The target is a histidine phosphatase family protein from Actinomycetes.

Target sequence: MVIRHAEKPEGKHDKPYGITADGEVDKESLTVTGWQRAGALAELFDPVQGQIRAGLRTPDRIYASTPDKATMGKEGSNSLRPVETVTPLAQKLGKPVDQSFGHGQEAALAKAVTAQHGTTLISWQHGRIPAIAEALGVVRPAVPRKWADNRFDEVWVFTREGNTWRFSQVPQLVLAGDVPAPIT

Starting nanobody, numbered sequentially along the chain: EVQLLESGGGEVQPGGSLRLSCAASGFTFRTLFMSWYRQAPGKQREWVSTIELVGLAFYAESVKGRFTISRDNAKNTLYLQMSSLRAEDTAVYYCAKNKKHYFGPDENDFDYWGQGTLVTVKP

Backbone model:
Amino acid sequence: MVIRHAEKPEGKHDKPYGITADGEVDKESLTVTGWQRAGALAELFDPVQGQIRAGLRTPDRIYASTPDKATMGKEGSNSLRPVETVTPLAQKLGKPVDQSFGHGQEAALAKAVTAQHGTTLISWQHGRIPAIAEALGVVRPAVPRKWADNRFDEVWVFTREGNTWRFSQVPQLVLAGDVPAPIT
Amino acid sequence: EVQLLESGGGEVQPGGSLRLSCAASGFTFRTLFMSWYRQAPGKQREWVSTIELVGLAFYAESVKGRFTISRDNAKNTLYLQMSSLRAEDTAVYYCAKNKKHYFGPDENDFDYWGQGTLVTVKP
């Protein structure tokens, strides 16, 4: 399963501001809306009561794009938002967030994930999610070429079927203004 | 150059509390996992706790519920709040910088260590 990191600062003056887990202003962190989404994702992927939404599974492993640009080089990102997006879920599950890979290392990430059994959740930058999908190999139906810039509210689900992958989209529907429509 | 400087060790009675600090410099503190290890006399160094970038923390079973790891990224400082201390907690406590971007209790996953601070819990 692959998600975009939650809501980020946008616009000319970066309002609403990004905020760290400690409440400090930080342009590389989630907005308040982004933190609300991160908290709601803990219930979506690990519900306290009832069944998990059809098409989703509670992850056995969680990956997020590393903010360590110094290790990743020119293509790296300083953003904390991928790890912040999944931290409330990871805390609820008692699972670490694996940050061995970052922006530009999608092929290596896909190789590592596909060598493992079980269900993996990946939190990533939207511009690079299609590269993760391409690195899986044969995927059916066809994956959208882009993750739309205004969508934070979708889950891309890849299910292994022999030597190929089945692609589906499951809408998050956890915040007001979320839509059921898939990314096209 | 990377430096890790532990402080806050000392002698304490059973059931007492101490707060250890680790002042870090020479690297980007806020993007790395940080850990505490300890080594009792005549024993192997053992993992105590790890804190991830956004405050997600993991503990060895022997200290869970008694120790709290935290970090202050503005001050480049790692903390270990120890409470309900026992004689078995007597050790040199080390701050460690993780060279990998994932949790692992293996000492080989760390590339820098502090000099340590001694904690003694009296019998």

All structures and effects on binding described here are computed predictions, not laboratory measurements.

What happens when the starting nanobody, our first template, receives E52->Y/F58->L? In its CDR2 loop, E52 hydrogen-bonds to the backbone of target V97, and F58 rests on target K95 and P96. The mutant scores below the template and is set aside. It has no reliable placement on the target, and the loss cannot be assigned to either mutation alone.

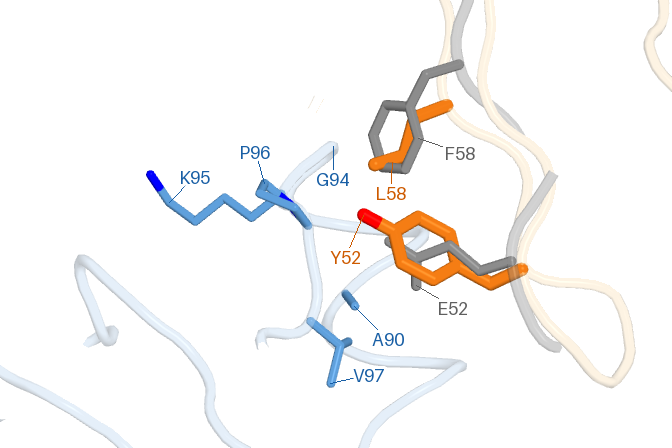
E52->Y/F58->L near target K95, P96 and V97, with old side chains in gray, new ones in orange and target residues in blue. Each close-up shows one of several predicted models, with close polar atoms joined by dashes; only those that persist from model to model count as bonds in the text.

How does E52->Q fare, replacing the acid that bonds to target V97 with an amide? Computed binding goes up, and this mutant becomes the template. Q52 keeps the backbone hydrogen bond and also lies against target P96, as binder F103 now does. Glutamine has the reach of glutamate but is neutral and can donate hydrogen bonds, which probably suits this stretch of backbone better.

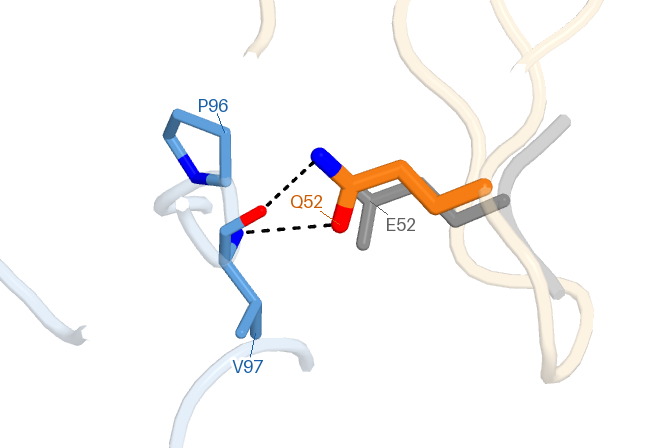
E52->Q beside target P96 and V97.

Binder L56, in CDR2, sits against A90 and Q91 on a target helix, so what does L56->D do? It is predicted to be severely damaging, and L56 stays. No dependable bound arrangement emerges. A likely reason is that aspartate offers less nonpolar surface and brings a charge that is costly to shield from water.

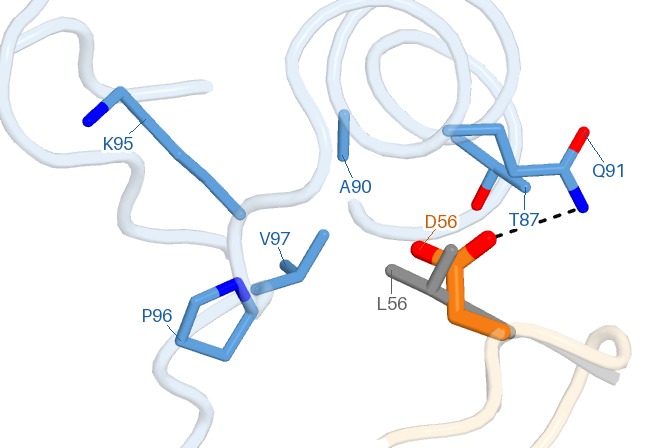
L56->D with target T87, A90, Q91 and P96.

Does R30->K matter in CDR1, where the arginine only grazes target N78 and L80? The mutation is predicted to be tolerated, with essentially no change, and is not carried forward. K30 makes no consistent contact with the target, suggesting that the arginine's light touch contributes little in this template.

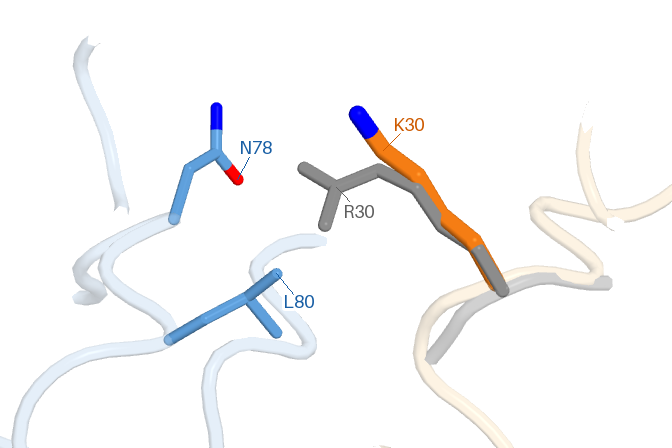
R30->K near target N78 and L80.

What about Q52->E/V54->A? Binder Q52 touches target P96 and bonds to the V97 backbone, while binder V54 nestles against the target's helical V83, E84 and T87. Computed binding goes down sharply, so the template stands. The mutant cannot be placed with confidence. Restoring glutamate undoes an earlier gain, and alanine may cover the helix less well, but its share is not isolated.

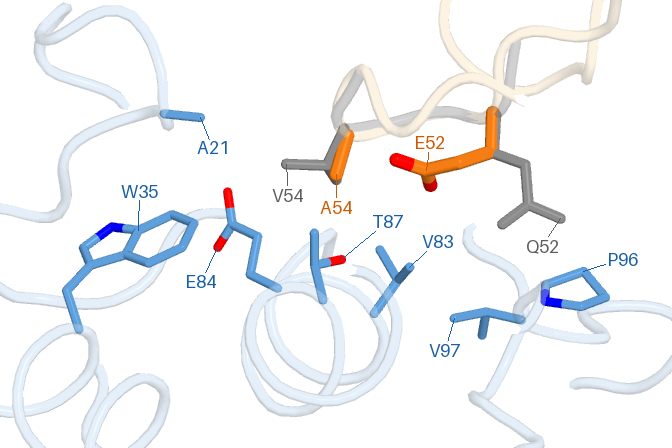
Q52->E/V54->A laid onto the template's pose, with target V83, E84, T87, P96 and V97.

In the template, F58 lies across the target loop of G94, K95 and P96. What follows from adding a hydroxyl with F58->Y? The mutant is predicted to bind far more weakly and is dropped. Its binding position is uncertain, so contacts cannot explain the loss. Perhaps the hydroxyl lacks room or a hydrogen-bond partner.

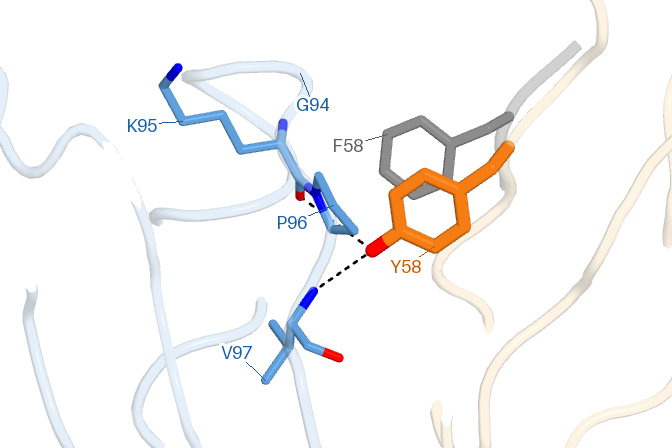
F58->Y beside target G94, K95, P96 and V97.

How does the binder respond to Q52->L/H101->L? Its Q52 engages target P96 and V97. Its H101, in CDR3, hydrogen-bonds to target D68 and T71, leans on D68 and Q99, and pairs backbone to backbone with Q99 and S100. The mutant scores far below the template, which is retained. No convincing complex is predicted. Leucine side chains cannot form hydrogen bonds, so lost polar contacts at either site may be responsible.

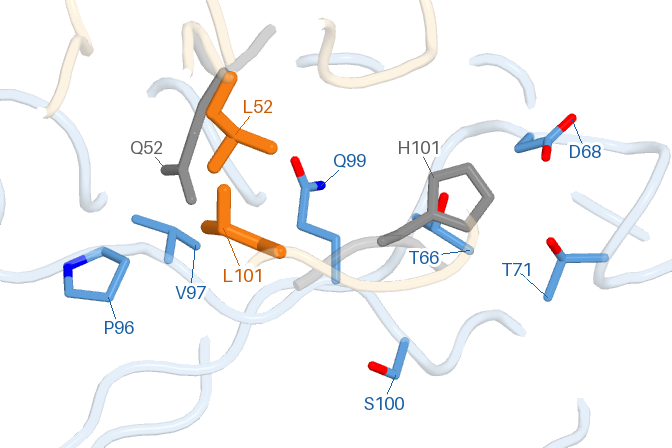
Q52->L/H101->L laid onto the template's pose, with target D68, T71, P96, V97, Q99 and S100.

Binder L32 just brushes target D68, and binder F103 rests on target P96. Where does L32->Y/F103->P leave the design? Computed binding is about the same, and neither mutation is kept. Y32 finds no stable partner, while P103 touches target P96 and D98. Elsewhere, binder T31 loses target P67 and binder L53 loses target Q99, so the gains and losses may cancel.

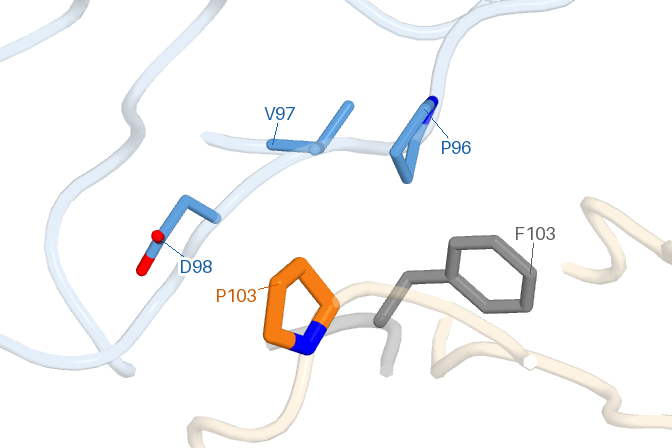
F103->P with target P96, V97 and D98.

What do serines in CDR3, Y102->S/G104->S, bring? Binder Y102 lies against target D98, whereas G104 has no lasting contact. The pair is predicted to be advantageous, and both mutations join the template. S102 only skims target D98 and S100, S104 has no steady partner, and binder L53 loses its contact with target Q99. These contacts do not explain the gain. The loop's preferred shape may change, but neither serine can be credited separately.

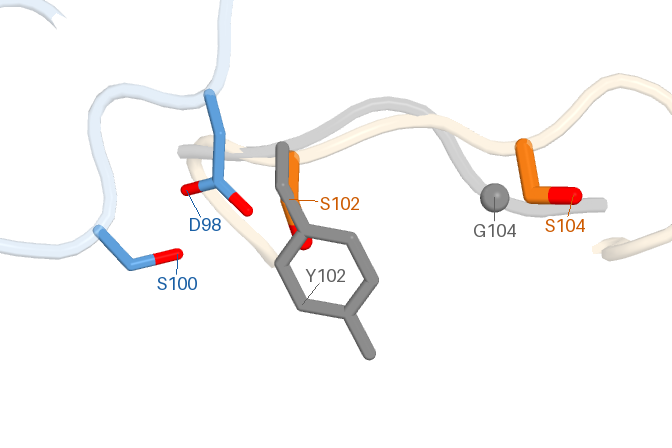
Y102->S/G104->S near target D98 and S100.

What does Q52->L do by itself, given that the glutamine touches target P96 and bonds to the V97 backbone? Computed binding goes down steeply, and Q52 remains. L52 still meets target P96, but the hydrogen bond is gone. Nonpolar contact with the proline appears to be insufficient at this position.

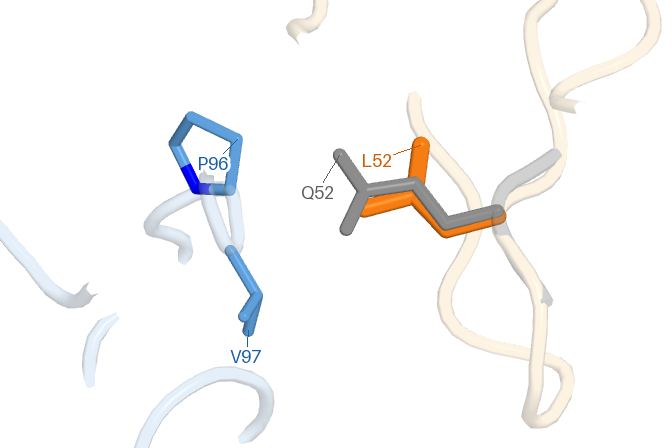
Q52->L beside target P96 and V97.

Binder L56 now touches target P96 as well as A90 and Q91. How does L56->V, which keeps the position hydrophobic, compare? It scores far below the template and is discarded. The prediction settles on no clear binding position. Valine is shorter and branches nearer the backbone, so it may be unable to span the target's helix and loop.

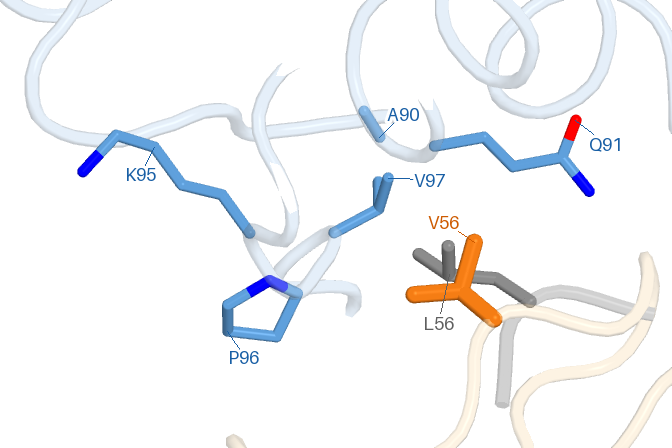
L56->V among target A90, Q91, K95, P96 and V97.

What if Q52->K puts a positive charge where the glutamine meets target P96 and the V97 backbone? The mutant is predicted to bind much more weakly, leaving the template unchanged. There is no trustworthy pose to inspect. Lysine can donate hydrogen bonds, so that ability alone seems inadequate. Taken with glutamate and leucine, it suggests a preference for a neutral, polar side chain of glutamine's size.

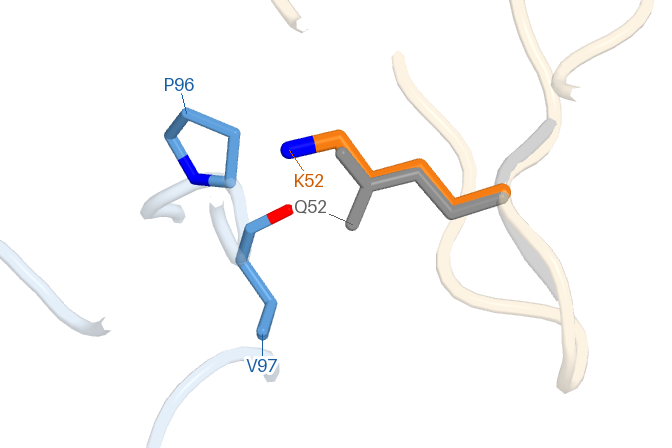
Q52->K laid onto the template's pose, next to target P96 and V97.

In the current template, H101 hydrogen-bonds to target D68, rests against D68 and Q99, and pairs with the Q99 backbone. What is the effect of H101->T? It is predicted to be damaging, so the histidine stays. T101 preserves the packing and backbone pairing with target Q99 and adds a hydrogen bond to that backbone, but it no longer engages D68. Losing the aspartate probably costs more than the new bond returns.

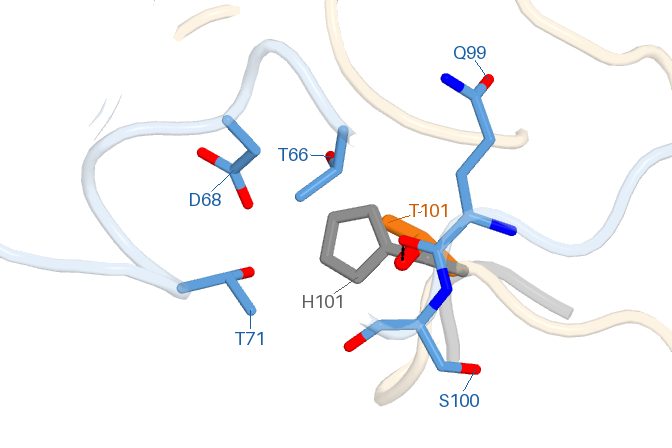
H101->T with target D68, T71, Q99 and S100.

Binder V54 covers target V83, E84 and T87, and binder F58 covers target G94, K95 and P96. What comes of V54->A/F58->N? Computed binding goes down a long way, and the mutant is not kept. A54 reaches target E84 and T87 but misses V83, while N58 hardly meets its loop. Binder L56 gains target V97, but binder T31 loses target P67 and D68, and binder Q52 loses target P96. The smaller side chains seem to loosen the wider interface, though their separate effects are unknown.

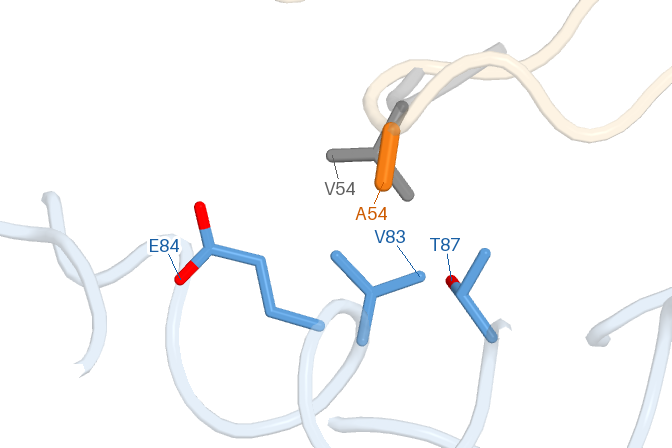
V54->A against target V83, E84 and T87.

How does R30->K/L56->I turn out, when R30 lightly touches target L80 and L56 contacts target A90, Q91 and P96? The mutant scores below the template, which stays as it is. K30 has no regular contact, and I56 sits against target T87 and Q91, giving up A90 and P96. Since R30->K was neutral in an earlier template, isoleucine is the likelier cause. Like valine, it branches close to the backbone, which may fit this site less well.

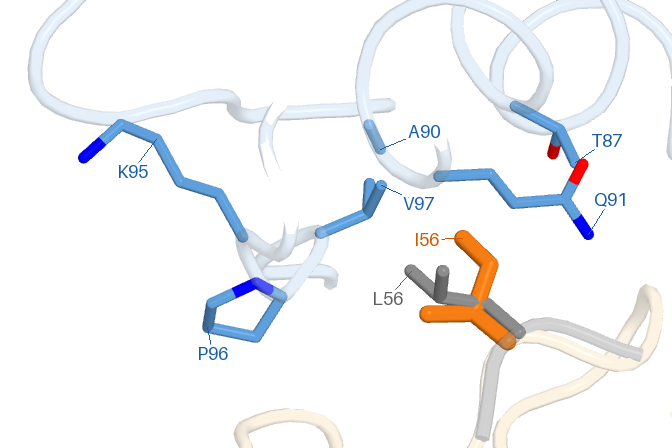
L56->I near target T87, A90, Q91 and P96.

Binder F110, in CDR3, has no steady contact with the target. What does F110->M do? The mutant is predicted to bind more tightly and becomes the template. M110 has no steady target contact either, but binder L53 regains target Q99. The effect is presumably indirect, perhaps through how CDR3 sits against the rest of the nanobody.

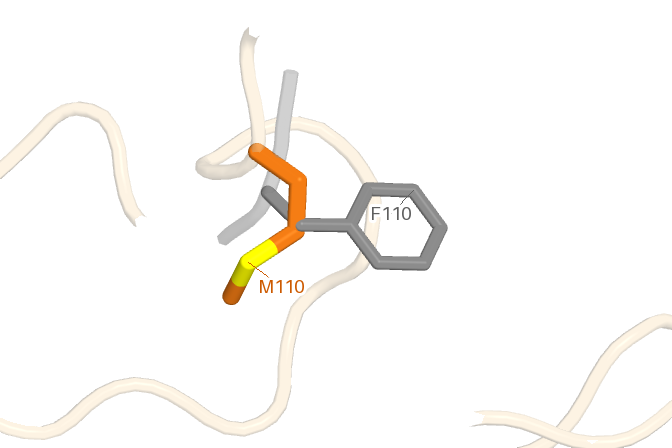
F110->M, with no target residue close enough to be drawn.

The best design overall carries E52->Q/Y102->S/G104->S/F110->M. It is predicted to bind far more tightly than the starting nanobody, and its interface is modelled with confidence.

Final sequence: EVQLLESGGGEVQPGGSLRLSCAASGFTFRTLFMSWYRQAPGKQREWVSTIQLVGLAFYAESVKGRFTISRDNAKNTLYLQMSSLRAEDTAVYYCAKNKKHSFSPDENDMDYWGQGTLVTVKP

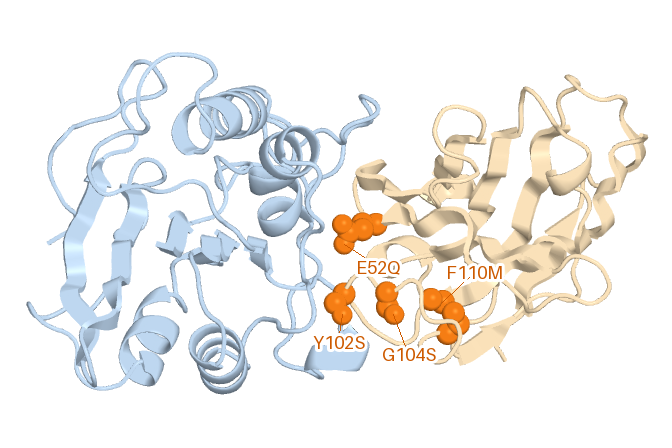
The final complex, with the target in pale blue, the binder in pale orange and the side chains that differ from the start as orange spheres.

Against this target, the predictions favor a closely fitted, largely hydrophobic CDR2. Binder L53 rests on target P67 and Q99, and binder V54 on the helix at V83, E84 and T87. Leucine is preferred at binder position 56, where it bridges target A90, Q91 and P96, and phenylalanine at 58, over target G94 to P96. Two polar binder residues complete the core: a neutral glutamine at 52 that bonds to the target's V97 backbone, and a histidine at 101 that engages target D68, T71 and Q99.

Around that core, binder R30 bonds to the backbone of target N78, binder T31 touches target P67 and D68, and binder F103 touches target P96. The predictions allow some variation at binder positions 30, 32 and 103. They also favor the serine pair at 102 and 104 and methionine at 110, despite little or no direct contact.

The predictions argue against a charge or leucine at binder position 52, aspartate, valine or isoleucine at 56, tyrosine at 58 and threonine at 101. Smaller side chains at 54 and 58 also look unfavorable, although they appear only in combined mutants. In the core, even a chemically similar replacement can sharply lower computed binding.